Nanobody mutants against the TRAF6 MATH domain

The target is the MATH domain of zebrafish TNF receptor-associated factor 6 (TRAF6). The site runs across several strands and the loops and helices beside them, mixing exposed backbone with hydrophobic and charged side chains.

Target sequence: QGIYVWRVENFSHHLRNQEAGQPIVLHSPPFYTGRPGYKLCLRLHLQTPSAPRCSNFISLFVHTMQGEFDSQLSWPLQGTIRLAVLDQVEGQHHIEVMETKPDLQAFQRPTVMRNPKGFGYVTFLHLQALRQRGFVKEDVLLVRCEV

Starting nanobody: QWQLVESGGGLVQAGGSLRLSCTASGFSLSYFTMAWYRQTAGNEREWVAFITRSGSANYAKSVKGRFTISRDNAKNTVYLQMNSLKPEDTAVYYCATQEAAEDDAKPNFYWGQGTPVTVSS

The predicted pose of the binder on its target:
């Protein structure tokens, strides 16, 4: 229930641009946690080599979006959110577990199509781990969100 | 109040070993991914290693095979075993963790004071 897997295709292209110093920001397609359920999307950064304190990290955030069920859902969004980058070879996924915080704008019913406030991690996973582990396969990175 | 305290640094000859410790107070590190960073004068901190809550570890290319990160949740402590040390490993070593946060908020990074390591040739 409430599991979405985002296929980040052409990953080597993004990585080459990040290595050249380009800020890379990617948004997933929107998805629902259920029907009825919350509409969400993910935002992923490849932090540049020069970024202070987060150089060469993947950042990963969840955003609430205006969805068709919003009037029948409880707000703020409450619960446990599991974000992962999937190990496609050995199944040793990189998982972070976060709890919502009801006082934060990130979890309120959004007043615009995508909540401008995301919630997540600036230093979710270091890019060097991609070279040592099977996170990228056939040029695809798999990002999972479970709510 | 949350604190991280590093220890175990010192002067060591090239090829030698040191074991760094980082003890948390005010919170349980068992709920967090823990990391080591290092910093030389005039440079930004660089990532060295992290260890997840479940014990999965990852390393920077420059230290893989020589350094081992581990955790002992009962002692609220994370370790960095540094073997086959080289002069380029000379740095101040910092233990760190973070909470999930809004991306507009000040980052909730928690750092220790650092423990200096000098590797003589």
């Amino acid at each position: 229930q409430g599991i979405y897997v985002w296929r980040v295709e052409n990953f080597s292209h993004h990585l080459r641009n990040q290595e050249a110093g380009q800020p890379i920001v990617l948004h997933s397609p929107p998805f629902y946690t259920g029907r009825p359920g919350y509409k969400l999307c993910l935002r992923l950064h490849l932090q540049t080599p020069s970024a202070p304190r987060c150089s060469n990290f993947i950042s990963l955030f969840v955003h609430t979006m205006q969805g068709e069920f919003d009037s029948q859902l409880s707000w703020p969004l409450q619960g446990t959110i599991r974000l992962a980058v999937l190990d496609q070879v050995e199944g040793q996924h990189h998982i972070e577990v976060m709890e919502t915080k009801p006082d934060l704008q990130a979890f309120q019913r959004p007043t615009v199509m995508r909540n401008p406030k995301g919630f997540g991690y600036v230093t979710f996973l270091h890019l060097q781990a991609l070279r040592q582990r099977g996170f990228v396969k056939e040029d695809v990175l798999l990002v999972r969100c479970e709510v | 109040q949350w604190q991280l305290v590093e220890s175990g640094g010192g002067l060591v000859q090239a090829g030698g070993s040191l074991r760094l410790s980082c003890t948390a107070s005010g919170f349980s590190l068992s709920y967090f991914t823990m990391a080591w960073y290092r910093q030389t004068a005039g440079n930004e901190r660089e990532w060295v290693a992290f260890i997840t809550r479940s014990g999965s570890a990852n390393y920077a290319k420059s230290v893989k095979g020589r350094f081992t990160i581990s955790r002992d949740n009962a002692k609220n402590t994370v370790y960095l075993q540094m073997n086959s040390l080289k002069p380029e490993d000379t740095a101040v070593y910092y233990c760190a963790t973070q909470e999930a946060a809004e991306d507009d908020a000040k980052p909730n990074f928690y750092w220790g004071q650092g423990t200096p390591v000098t590797v003589s040739s």

All structures and binding effects here are computed, and nothing has been measured. Numbering is sequential along each chain, without an antibody scheme. At the start, the binder's CDR3 lies along target residues K117 to T123, CDR2 meets target H94, V97 and R133, and the framework rests on target F57. Swaps are always in the binder. Each mutant is made from, and compared with, the reference, meaning the best design so far.

E99F+D103W greatly reduces predicted binding. In the starting CDR3, E99 only grazes the target, while D103 forms a salt bridge with target R43 and hydrogen bonds to target G118. The mutant cannot be placed reliably. Tryptophan may be too large for that spot, but the two swaps are not separated.

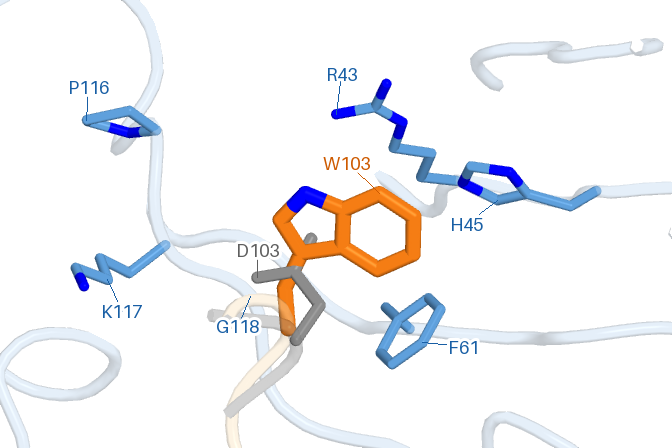
D103W near target R43, F61 and G118, with the old side chain gray, the new one orange and target residues blue. Here and below, any dashes link polar atoms that lie close in one sampled model; only those that persist from model to model count as bonds in the text.

With A100P+D103L+P107R, predicted binding is essentially unchanged. P100 covers the same target patch as alanine: M98, F119, G120 and Y121. L103 gives up the salt bridge but still lies against target R43 and F61, and R107 hydrogen bonds to the backbone of target P52. CDR2 loses some packing, so gains and losses may cancel.

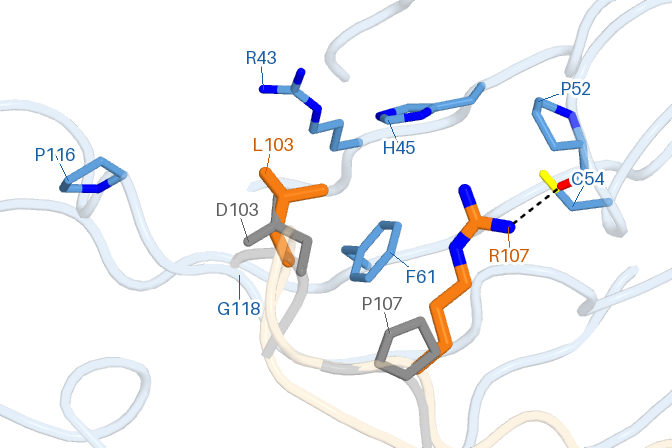
D103L and P107R with target R43, P52, F61 and G118.

S28T+T33S+N58T also leaves predicted binding about the same. In CDR1, position 28 has no lasting contact either way, and S33 keeps threonine's hydrogen bond to target E96. In CDR2, T58 stays against target A129 but drops the bond to target R133. The starting design remains the reference.

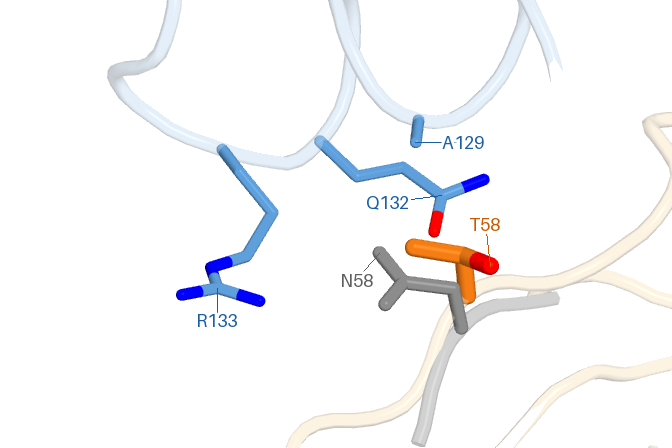
N58T beside target A129, Q132 and R133.

Q98F greatly improves predicted binding. This CDR3 glutamine touches target Y121 and hydrogen bonds to target T123, whereas phenylalanine sits against target F57 and T123. Covering an aromatic surface with a nonpolar ring is probably worth more than the lost bonds. Binder T52 also gains a bond to the backbone of target I95 and contact with target E96. This mutant becomes the reference.

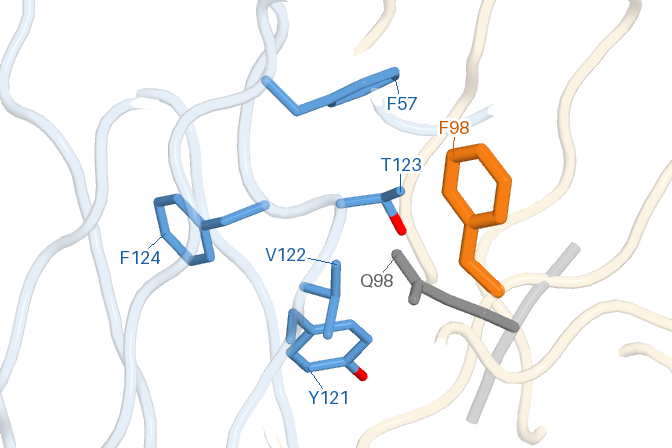
Q98F among target F57, Y121 and T123.

Predicted binding is improved by E99G+A100P+D103L, and all three swaps are carried forward. In the Q98F model, D103 only brushes target V122, while L103 settles against target R43, F61 and G118 and pairs with the G118 backbone. P100 keeps alanine's contacts and G99 hardly meets the target. Two of these swaps brought no gain earlier alongside P107R, so their value may depend on F98 or on the flexibility of G99.

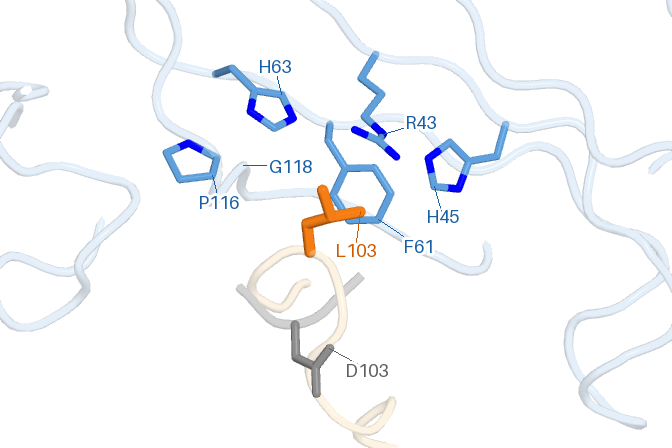
D103L with target R43, F61, H63 and G118.

F50N+A57D improves predicted binding and gives the next reference. Both positions lie in CDR2. F50 leans on target H94, whereas N50 only skims target F57 and H94. Position 57 stays at the fringe of target R133, and framework W47 regains contact with target F57. An acid near that arginine could help, but the contacts do not clearly explain the gain.

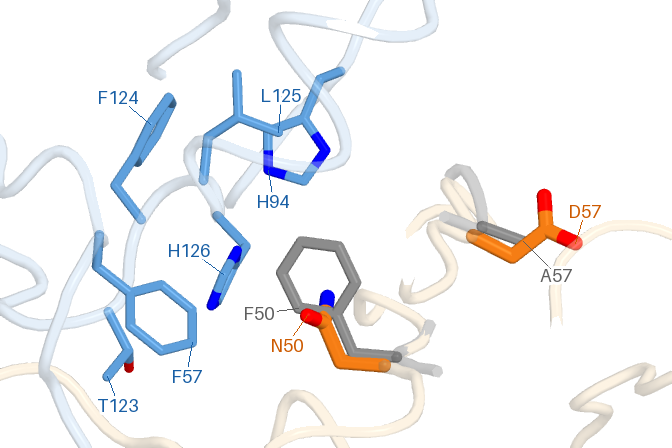
F50N and A57D with target F57, H94 and L125.

P100V sharply reduces predicted binding. Valine retains target M98, F119 and Y121 but loses G120, and binder R53 lets go of target V97 and E99. Since alanine and proline both reach the whole patch, valine's branching next to the backbone probably fits poorly against this strand.

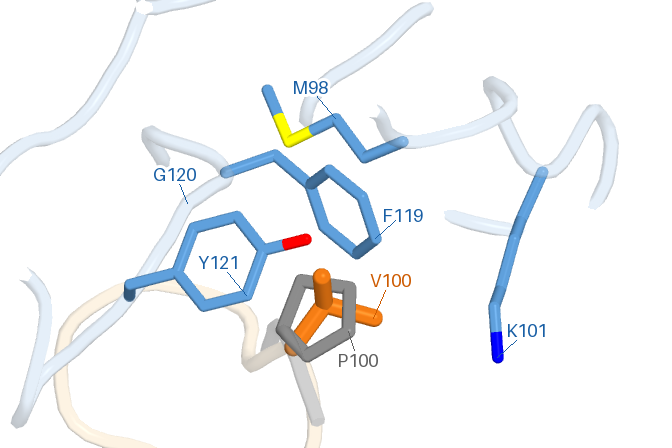
P100V against target M98, F119, G120 and Y121.

For R53L+S56Q+N58V, predicted binding is greatly reduced. In the reference CDR2, R53 bonds to the backbone of target V97 and pairs with target E99, S56 bonds to the backbone of target H93 and I95, and N58 bonds to target H94 and R133. These links all disappear, along with binder T52's hold on the strand. New ones, including Q56 to target Q92 and D57 to target R133, apparently cannot replace that polar network.

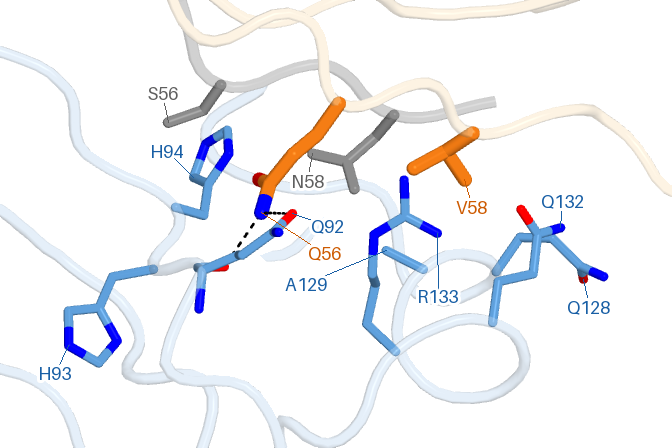
N58V and S56Q near target Q92, H94, A129 and R133.

R53D+A101D causes a large reduction in predicted binding. The model finds no dependable placement, so the new contacts are unknown. D53 would put an acid where arginine paired with target E99, and D101 would add charge where the CDR3 backbone pairs with target G120. Either could be responsible.

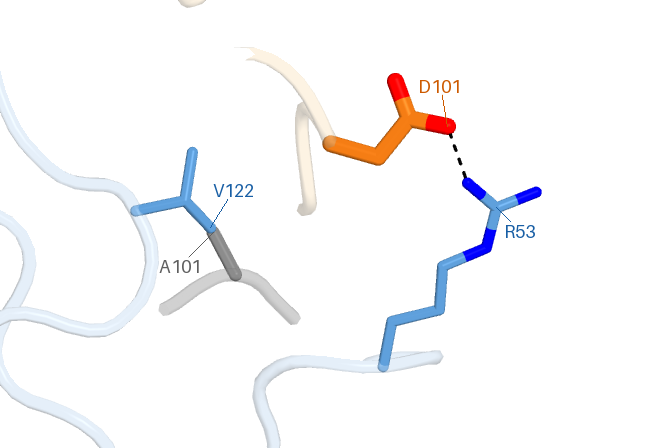
A101D with target R53 and V122, the old binder laid onto the new pose.

A101G alone strongly reduces predicted binding. The backbone bond to target G120 survives, but binder W47 leaves target F57 and H126 as binder Y37 moves onto them, and T52 loses its bond to target I95. The local contacts do not explain the drop; glycine may make the loop too floppy.

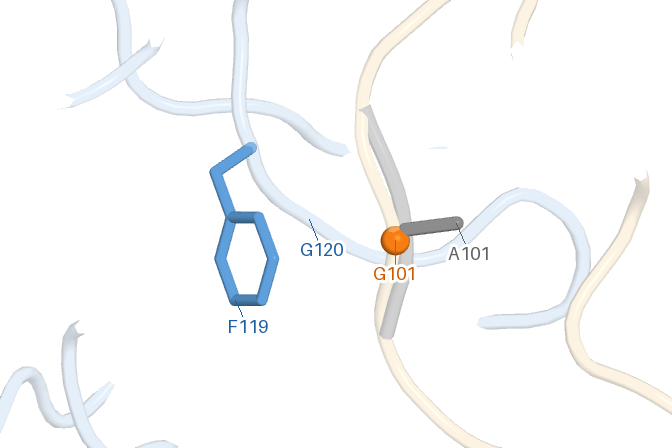
A101G beside target F119 and G120.

Predicted binding is much reduced with R53Y+F98L+L103R. Y53 still touches target V97 but lacks arginine's hydrogen bond and salt bridge. L98 no longer reaches target F57. R103 keeps leucine's contacts while bringing a positive charge close to target R43. Each swap has a plausible cost, and none can be singled out.

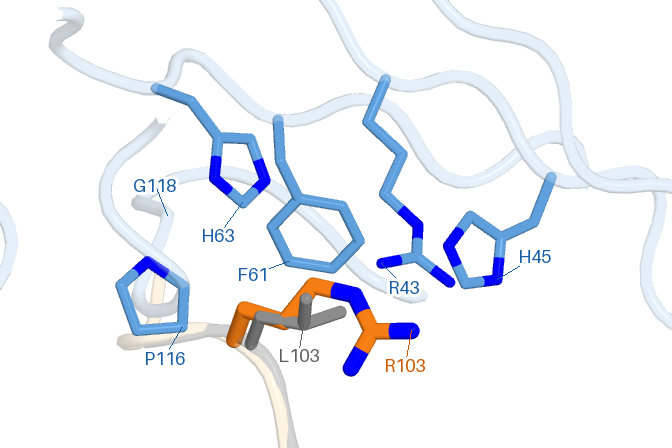
L103R near target R43, F61 and G118.

P100H reduces predicted binding by a wide margin. Proline fits against target M98 and F119 to Y121, whereas the histidine mutant has no trustworthy pose. A larger, polar ring probably cannot be housed where even valine does badly.

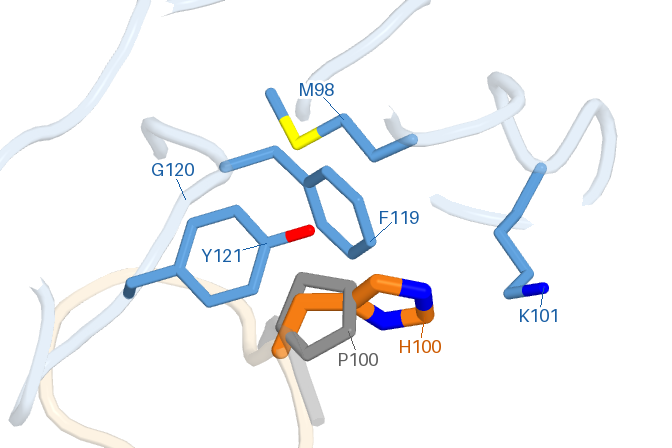
P100H with target M98, F119, G120 and Y121.

After A101L+E102L+F109E, predicted binding is roughly unchanged, and the reference stays. L101 preserves the backbone bond to target G120. L102 gives up glutamate's bonds to the backbone of target Q105 and A106 but lies against target L104, A106 and F119. E109 trades contact with target T123 for a salt bridge to target R53. These CDR3 changes are tolerated together, perhaps by offsetting one another.

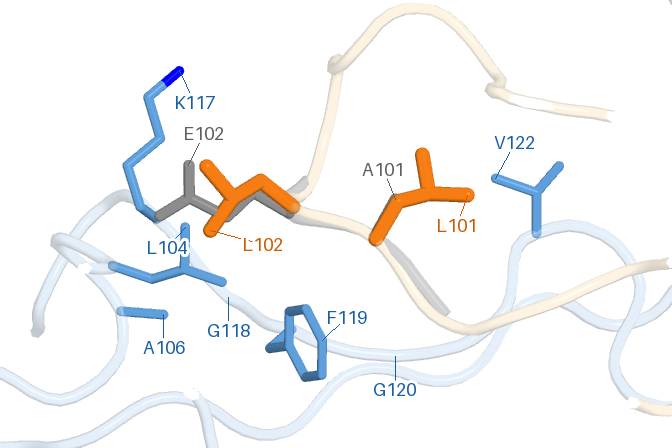
E102L and A101L among target L104, A106, F119 and G120.

P100F leaves predicted binding greatly reduced. Proline's close fit on the strand around target G120 gives way to a complex that cannot be modelled with confidence. Phenylalanine is hydrophobic yet fares like histidine, which points to size and shape as the likely limit.

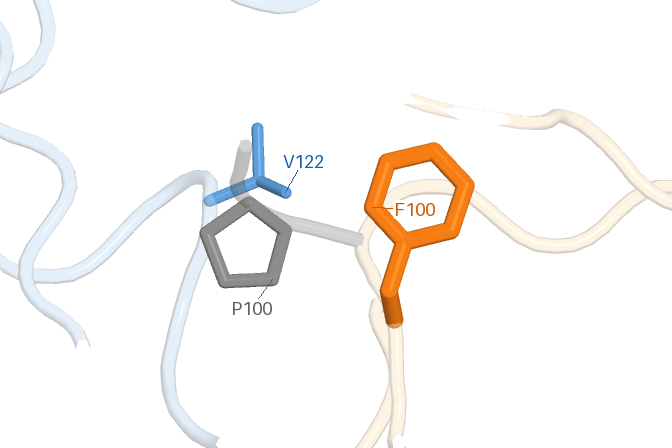
P100F with target V122, the old binder laid onto the new pose.

S54L+N58W+F109E reduces predicted binding. L54 loses serine's bond to the backbone of target I95. W58 spreads over target A129, Q132, R133 and F135 but gives up asparagine's hydrogen bonds, and binder T52 comes off the strand. E109 again pairs with target R53. As that swap was tolerated in an earlier combination, the CDR2 swaps are the likelier cause.

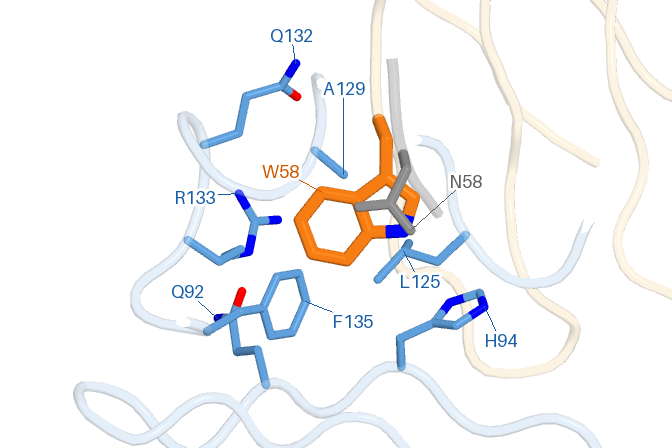
N58W near target H94, A129, Q132, R133 and F135.

With E102Y, predicted binding is reduced. Tyrosine adds contact with target F119 and keeps the bond to target Q105, but loses the one to target A106. Binder S54 and S56 also lose packing. The leucine-bearing mutant lacked both bonds at no net cost, so the ring's bulk may matter more than the missing bond.

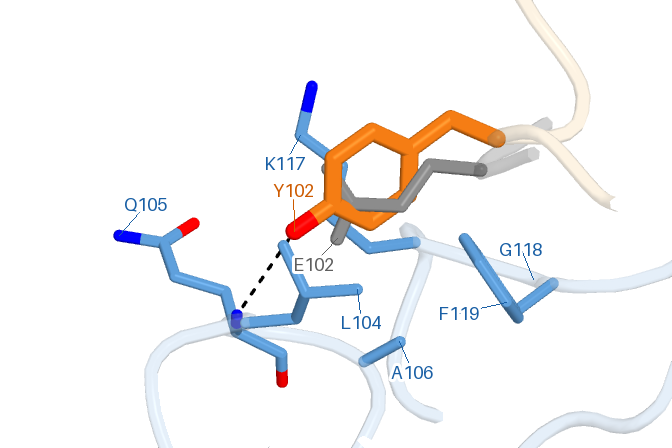
E102Y beside target L104, Q105, A106 and F119.

D57A+P100A+L103T greatly reduces predicted binding. The two returns to alanine leave local contacts much as they are. T103 holds target F61 and G118 but loses target R43, and binder T52 detaches from target I95 and E96. A smaller nonpolar surface at 103, a looser loop and the missing acid could all contribute.

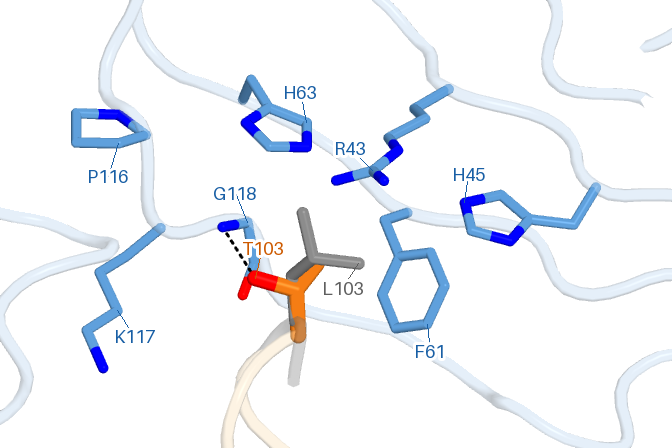
L103T with target R43, F61 and G118.

The best design overall is Q98F+E99G+A100P+D103L+F50N+A57D. Its predicted binding is greatly improved over the start, and its interface is modelled with confidence.

Final nanobody: QWQLVESGGGLVQAGGSLRLSCTASGFSLSYFTMAWYRQTAGNEREWVANITRSGSDNYAKSVKGRFTISRDNAKNTVYLQMNSLKPEDTAVYYCATFGPAELDAKPNFYWGQGTPVTVSS

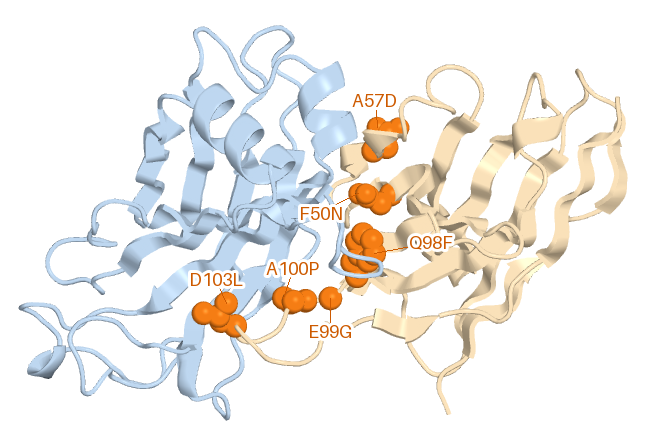
The whole final complex, with the target pale blue, the binder pale orange and side chains that differ from the start as orange spheres.

The predictions favor a CDR3 that pairs its backbone with target G118 and G120, flanked by well-fitted nonpolar side chains. Phenylalanine at binder position 98, against target F57 and T123, is the one gain traced to a single swap. Position 100 needs a compact residue such as proline or alanine, and leucine suits 103, beside target R43 and F61. Alanine at 101 and glutamate at 102 serve well, although leucines there are tolerated together with F109E. Binder G99, P100, L103, N50 and D57 are supported only as parts of combinations.

In CDR2, the predictions favor polar side chains. Binder T52, R53, S54 and S56 hydrogen bond along the target backbone from H93 to V97, with binder R53 also pairing with target E99 and N58 reaching target H94 and R133. Framework W47 covers target F57 and H126. The models argue against valine or an aromatic ring at 100, glycine at 101 and tyrosine at 102. On the less direct evidence of combined swaps, they also discourage tryptophan, arginine or threonine at 103, and trading CDR2's hydrogen bonds for hydrophobic bulk.